A minibinder for a Maribacter protein, step by step

The binder covered a helical face of a putative pterin-4-alpha-carbinolamine dehydratase from Maribacter, along with a neighboring strand and its flanking loops. This surface mixed exposed aromatic rings with charged and polar groups. All structures and outcomes here came from computed models, and none was measured.

Target sequence: MEKFTDKQIYDYLGQLDGWEYVDGAIETTFEFKDFKEAFSVMTRIAFECEAQGHHPDWSNVYKTVNIRLSTHEANGVTEKDFVLARSIEDIIESD

Starting binder, 87 residues: GLSFSELTEMQKKVFLMFINQIKNMSLEFLEERRDDLEELIEEAEEDEDGKIYNPEIIAFLKKMYALLDAYLKNGGDESVLLFFLFN

Here is the predicted structure of the unmutated complex.
């Protein structure tokens, strides 16, 4: 899997809402209405990550979830990261 | 139920993040979170089309509820959390 150039990353970020390119990864923070919504979404994201075979660096405190995506074997951001980011947004939007 | 060893890598990550939060929160705050999880499970079981909550997701939610419920019923005993890591 070949990593994207900085230009490609910024172009693809234009199709996402609230994601940034920082230190070799794309990242975002979601603030949910309450714990129930955050936990529901995290659980569904975890299952999607396993289905795609791709995992974020992520953390959660209460109703706030931080997500950071990169591809270790490519030492950068790849199509896998954007595919997963789009899936995460779809899960959040379907809530 | 689901044992920790049967969880996927990402499910283990969610489980461990949850344990860490439980250890750092008051029992009163956690009682409200237990109510939240119970409500979520009820909503998930009412999703009969299975579009959002398939049986595997529901099983995972129930394990998280069982962990929190056991912790609260034992007065915040951290050994309960260890029990769930090995069972």
């Amino acid at each position: 899997m070949e990593k994207f150039t900085d230009k490609q990353i910024y172009d693809y970020l234009g199709q996402l809402d609230g994601w940034e390119y920082v230190d070799g990864a794309i990242e975002t923070t979601f603030e949910f209405k309450d714990f129930k919504e955050a936990f529901s979404v995290m659980t569904r994201i975890a299952f999607e990550c396993e289905a795609q075979g791709h995992h974020p660096d992520w953390s959660n405190v209460y109703k706030t979830v931080n997500i950071r995506l990169s591809t270790h074997e490519a030492n950068g951001v790849t199509e896998k990261d954007f595919v997963l980011a789009r899936s995460i947004e779809d899960i959040i939007e379907s809530d | 139920g689901l044992s920790f060893s049967e969880l996927t890598e990402m499910q283990k990550k969610v489980f461990l993040m949850f344990i860490n939060q439980i250890k750092n929160m008051s029992l009163e705050f956690l009682e409200e979170r237990r109510d939240d999880l119970e409500e979520l499970i009820e909503e998930a079981e009412e999703d009969e089309d299975g579009k959002i909550y398939n049986p595997e997701i529901i099983a995972f939610l129930k394990k998280m509820y069982a962990l929190l419920d056991a912790y609260l019923k034992n007065g915040g005993d951290e050994s309960v959390l260890l029990f769930f890591l090995f069972n």

The binder's first helix lay along target W58 to Y62, its second beside target F35, K36 and S40, and its third against target F39, T43 and F47. Each step made replacements in the current lead, the best design so far, and was compared with it.

The short version for Q11R, K13A, L40V and I57V was much weaker predicted binding. Binder Q11 and I57 had rested on target F47, L40 on target K36 and S40, and K13 had grazed target W58. The variant could not be placed reliably, so no single replacement could be blamed. The starting design stayed.

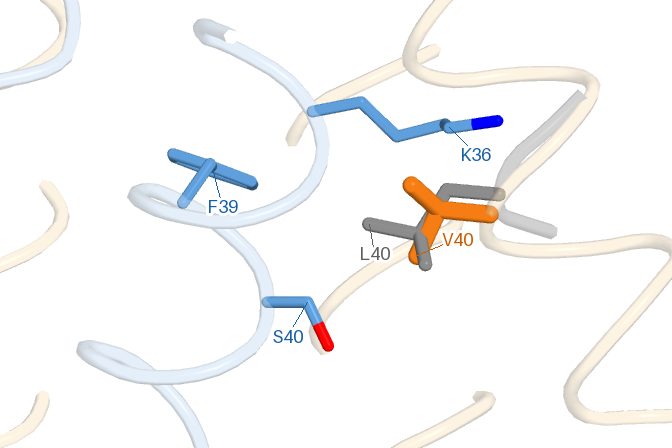
L40V near target K36, F39 and S40, with the old side chain gray, the new one orange and target residues blue. In every panel, a dashed line is a polar contact in that particular model; a bond that most other predictions lack is treated as absent in the text.

On the matter of I57M, predicted binding improved greatly. Isoleucine at this third-helix position had touched only target F47, whereas methionine also reached target T43 and R44. Its longer, unbranched chain probably fitted along the target helix more closely. This design became the current lead.

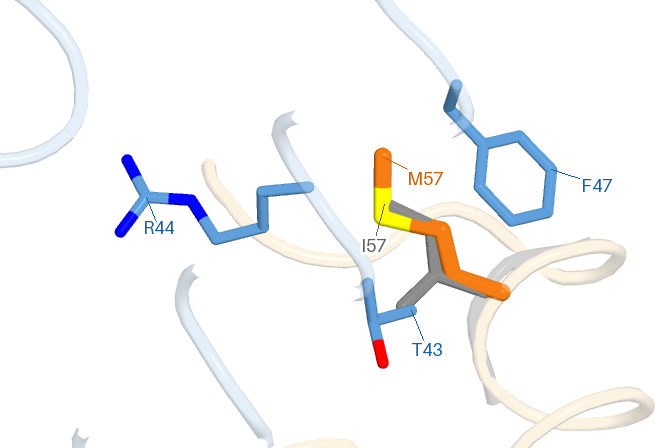
I57M beside target T43, R44 and F47.

With L61Y, the binder was predicted to grip the target far worse. Tyrosine kept leucine's contacts with target F39 and T43 and added a hydrogen bond to T43, but binder M57 lost target T43 and binder Y53 lost target R44. The bulky ring may have displaced its neighbors at a cost the new bond could not repay. It was dropped.

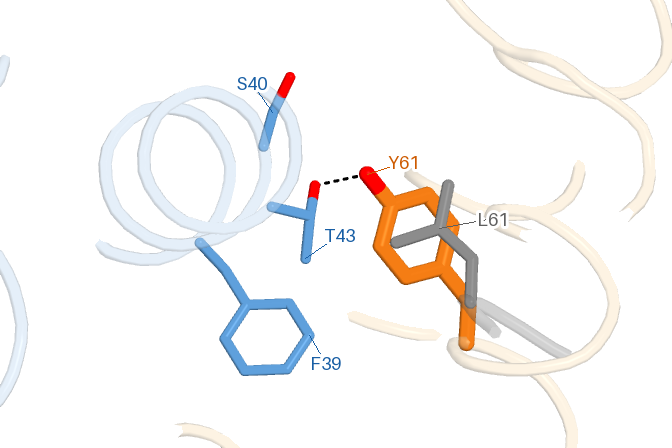
L61Y beside target F39, S40 and T43.

L40E was expected to weaken binding severely. In the second helix, leucine had nestled against target K36, F39 and S40, while glutamate left the model without a credible complex. Despite the nearby lysine, burying a charge at this largely nonpolar spot was probably costly. Leucine stayed.

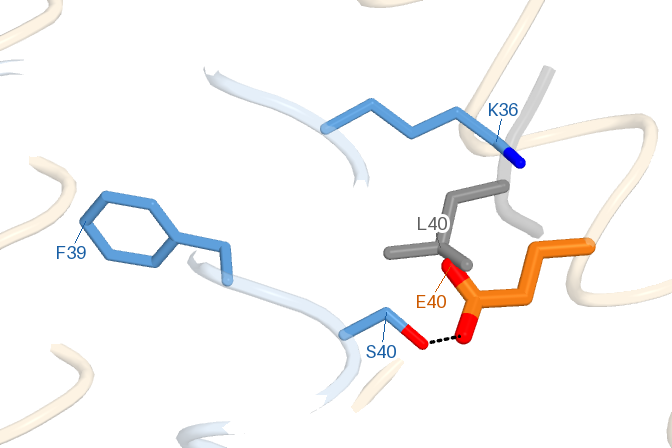
L40E near target K36, F39 and S40.

Against the target, the form with E56L and F60K performed far worse in prediction than the current lead. Binder E56 had leaned on target F47 and binder F60 on target T43, and the variant found no dependable placement. Trading a ring for a charge was a plausible cause, though the replacements were not separated. Neither was kept.

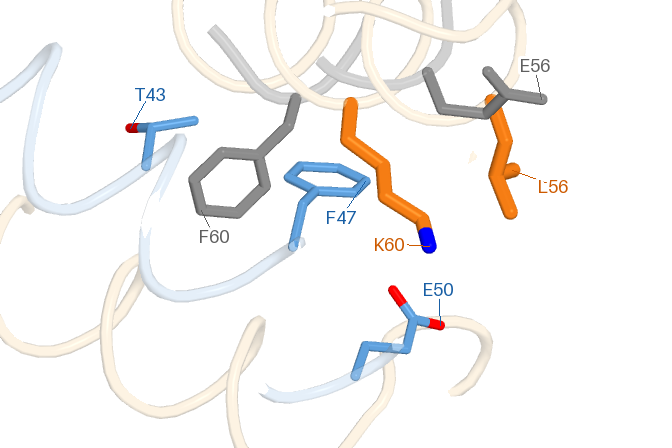
F60K and E56L near target T43, F47 and E50.

For R33I, the short version was likely much worse binding. Like arginine, isoleucine touched target F35 and Y62 from the second helix, while binder D36 moved from target F35 to K36. These small differences did not explain so large a loss. Arginine stayed.

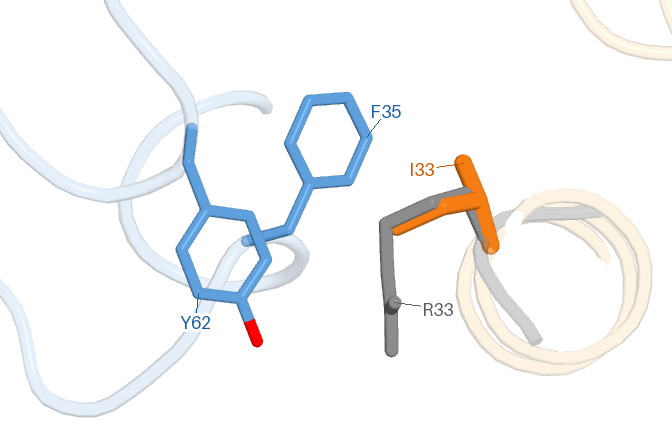
R33I beside target F35 and Y62.

As for P55K, modelled binding was essentially unaffected. Neither proline nor lysine at this third-helix position touched the target consistently, which probably accounted for the indifference. The current lead was unchanged.

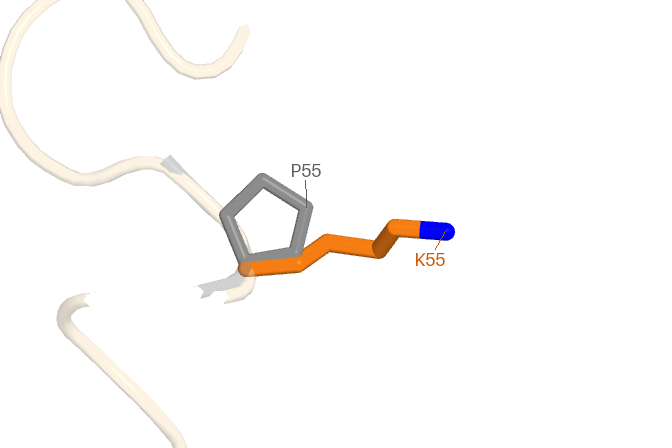
P55K, with no target residue close enough to be drawn.

With K13Q and Q21N, the binder was predicted to grip better. In the first helix, K13 had only brushed target H55, P56 and W58, whereas Q13 hydrogen-bonded to W58. The shorter N21 kept hydrogen bonds to the backbone of target N60 and Y62 but gave up the other contacts with N60 and V61. Amides suit such exposed polar groups, although the gain could not be divided between them. Both entered the current lead.

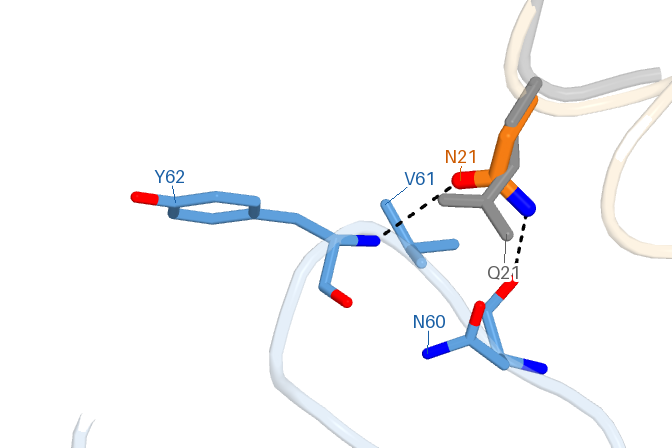
Q21N beside target N60, V61 and Y62.

F18H, M57F, F60Y and M64S together were expected to weaken binding sharply. All four positions kept their target partners, and binder Y60 added target F39. However, binder V14 lost F39, and binder N21 and Y53 lost hydrogen bonds to target Y62 and S40, though N21 gained one to target N60. More polar groups around F39 may have been unfavorable, but no cause was isolated. The set was discarded.

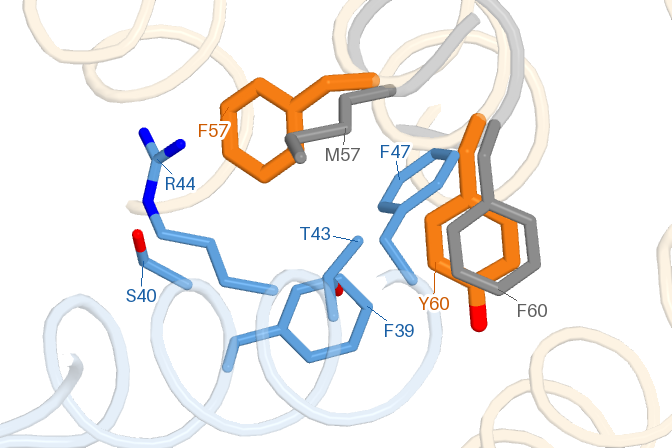
M57F and F60Y beside target F39, S40, T43, R44 and F47.

Against the target, the F18Y form did far worse in the model than the current lead. Tyrosine kept this first-helix contact with target F39 and added target F35, which binder D36 lost. The contacts offered little explanation, but a hydroxyl among those rings may have lacked a partner. It was not kept.

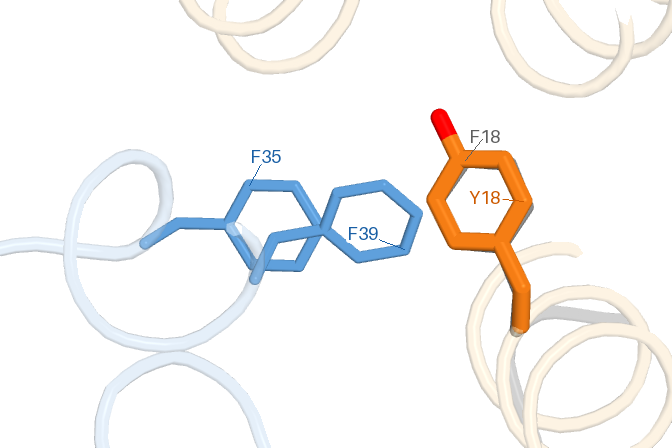
F18Y beside target F35 and F39.

The short version for D36Y, L37V, L40M and I52L was much poorer predicted binding. Binder Y36 touched target K36 instead of F35, V37 no longer reached target F35 or F39, and L52 only skimmed target R44 and S94. Binder M40 kept leucine's partners and added target F39. Further away, binder N21 lost its bonds to the target backbone. Exposing the aromatic patch may have contributed, and all four were rejected.

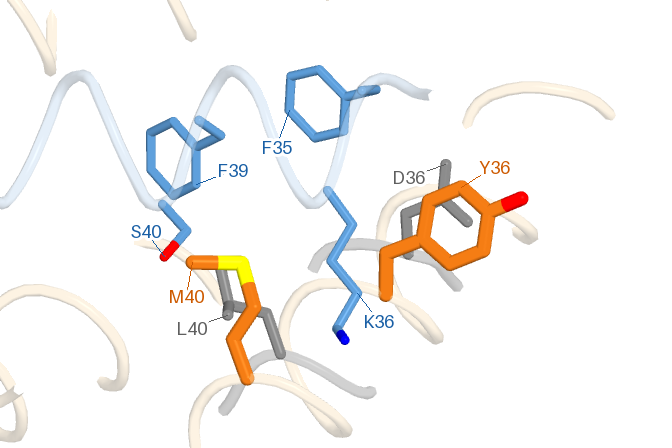
L40M and D36Y beside target F35, K36, F39 and S40.

When it came to E9K, M10G, F18L and I52K, predicted binding improved. Binder E9 had grazed target E50, a like charge, while K9 made a backbone hydrogen bond with it and lay against target H55. Binder G10 kept its backbone bond to E50 but shed methionine's contacts with target A46, C49, H55, P56 and W58. Binder L18 still touched target F39, and K52 formed a salt bridge with target D95 despite sitting near the positive target R44.

Binder Q13 and V14 also gained contacts, with target P56 and W58 and with target M42 respectively. Better charge matching and a closer-seated first helix were possible reasons, but the credit belonged to the group. All four joined the current lead.

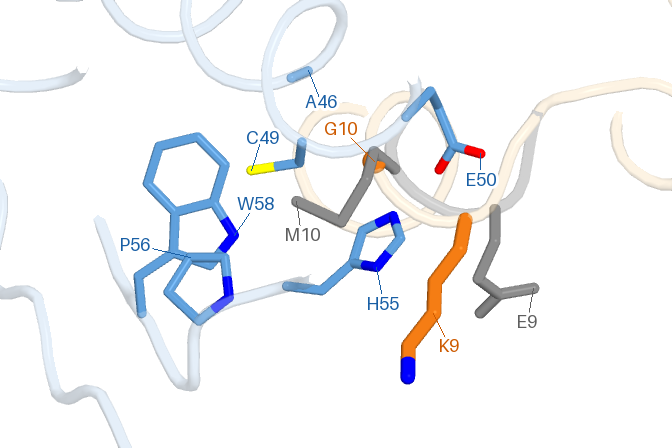
M10G and E9K beside target A46, C49, E50, H55, P56 and W58.

With R33I, now on this newer lead, the predicted grip was far worse. Isoleucine left target Y62 and met target F35, K36 and F39 as the whole binder shifted. Binder K9 and G10 lost their backbone bonds to target E50, although binder T8 gained a hydrogen bond there. Both tests suggested that arginine's long chain suited this spot better than a short, branched one. It was retained.

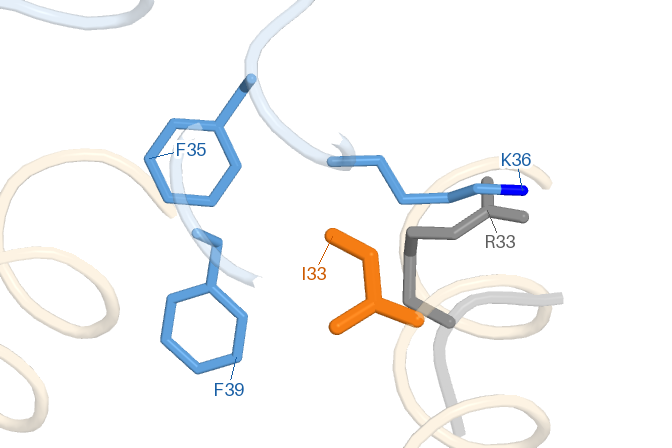
R33I beside target F35, K36 and F39, with the old binder laid onto the new pose.

E39V was expected to weaken binding. Valine in the second helix still touched target K36 but could not form glutamate's salt bridge, which was the likeliest reason. Binder D36 also lost target F35, and binder M57 lost target R44. Glutamate stayed.

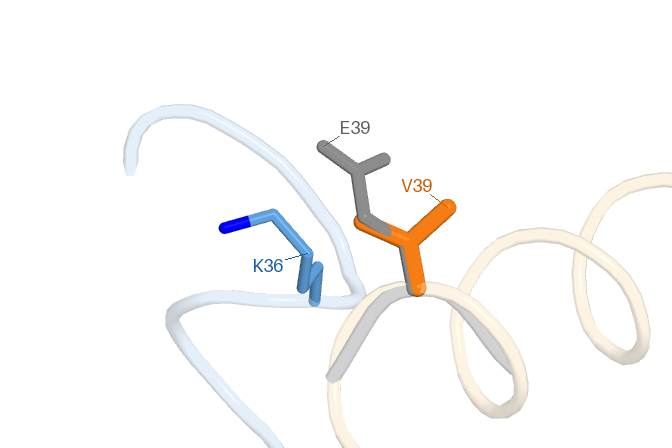
E39V beside target K36.

Against the target, the form with E39Y and L40A was predicted to perform far worse than the current lead. It removed the charge facing target K36 and most of the side chain covering target F39 and S40, and no trustworthy arrangement emerged. Either loss could have mattered, and both replacements were dropped.

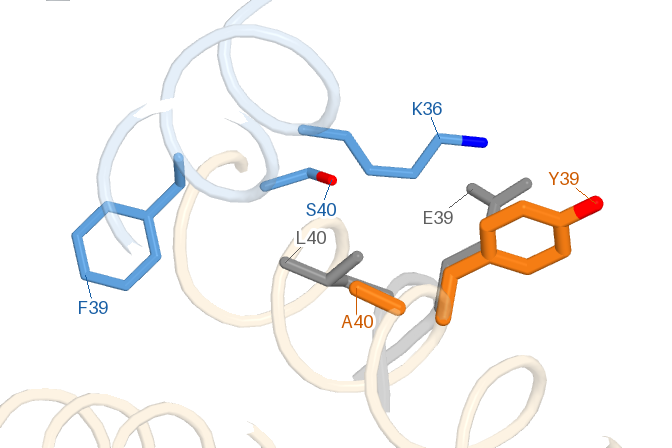
L40A and E39Y near target K36, F39 and S40, with the variant laid onto the earlier design's pose.

In short, L37K likely made binding much worse. Lysine touched target F35 and F39 as leucine had, but binder L18 and L40 lost F39 and binder D36 lost F35. A charge in this oily cluster probably loosened it, and new contacts with target H55 and F47 did not compensate. Leucine stayed.

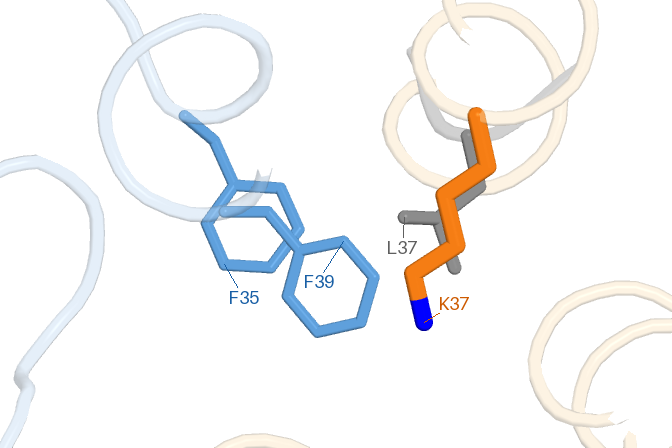
L37K beside target F35 and F39.

On the matter of Y53E, predicted binding suffered. From the loop before the third helix, tyrosine had hydrogen-bonded to target S40 and lain against target R44. Glutamate exchanged these for a salt bridge with R44, apparently worth less than the ring and its hydroxyl. Tyrosine was kept.

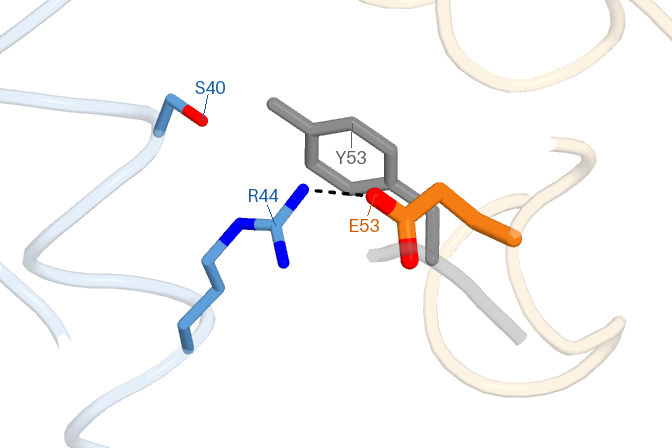
Y53E beside target S40 and R44.

With Q13R and K52Q, the binder gripped worse in the model. Binder R13 still touched target W58 but lost glutamine's hydrogen bonds to it and to the target P56 backbone. Binder Q52 avoided the like charge of target R44 and bonded to the target S94 backbone, but gave up the salt bridge with target D95. Either trade could have been responsible, and neither was carried forward.

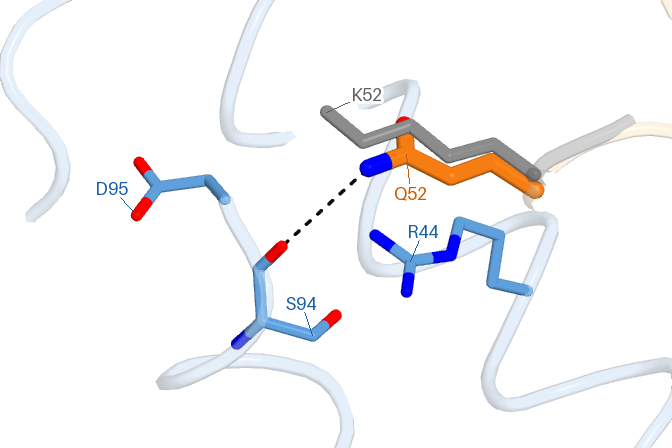
K52Q beside target R44, S94 and D95.

The best design overall carried E9K, M10G, K13Q, F18L, Q21N, I52K and I57M. Its interface was modelled with confidence, and it was predicted to bind far better than the start.

Final binder: GLSFSELTKGQKQVFLMLINNIKNMSLEFLEERRDDLEELIEEAEEDEDGKKYNPEMIAFLKKMYALLDAYLKNGGDESVLLFFLFN

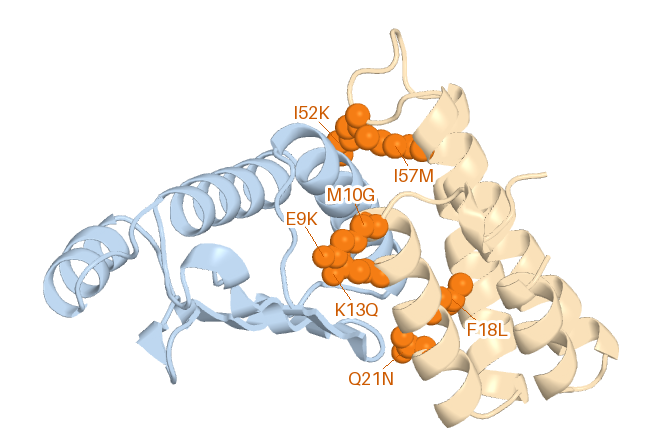
The whole final complex, with the target pale blue, the binder pale orange and side chains that differ from the start as orange spheres.

The predictions favored a nonpolar center over target F35, F39, T43 and F47. That meant leucines at binder positions 37, 40 and 61, an oily side chain without a hydroxyl at 18, and methionine at 57, the clearest single gain. Binder V14, F60 and M64 completed this cover, though none was tested alone.

Around the center, they favored binder R33 against target F35 and Y62, an acid at binder 39 for target K36, and tyrosine at binder 53 for target S40 and R44. With support only from grouped replacements, they also favored amides at binder 13 and 21 along the target strand, lysine and glycine at binder 9 and 10 near target E50, and lysine at binder 52 for target D95. They argued against charges at binder 37 or 40, tyrosine at 18 or 61, and giving up a close fit for a new hydrogen bond or salt bridge.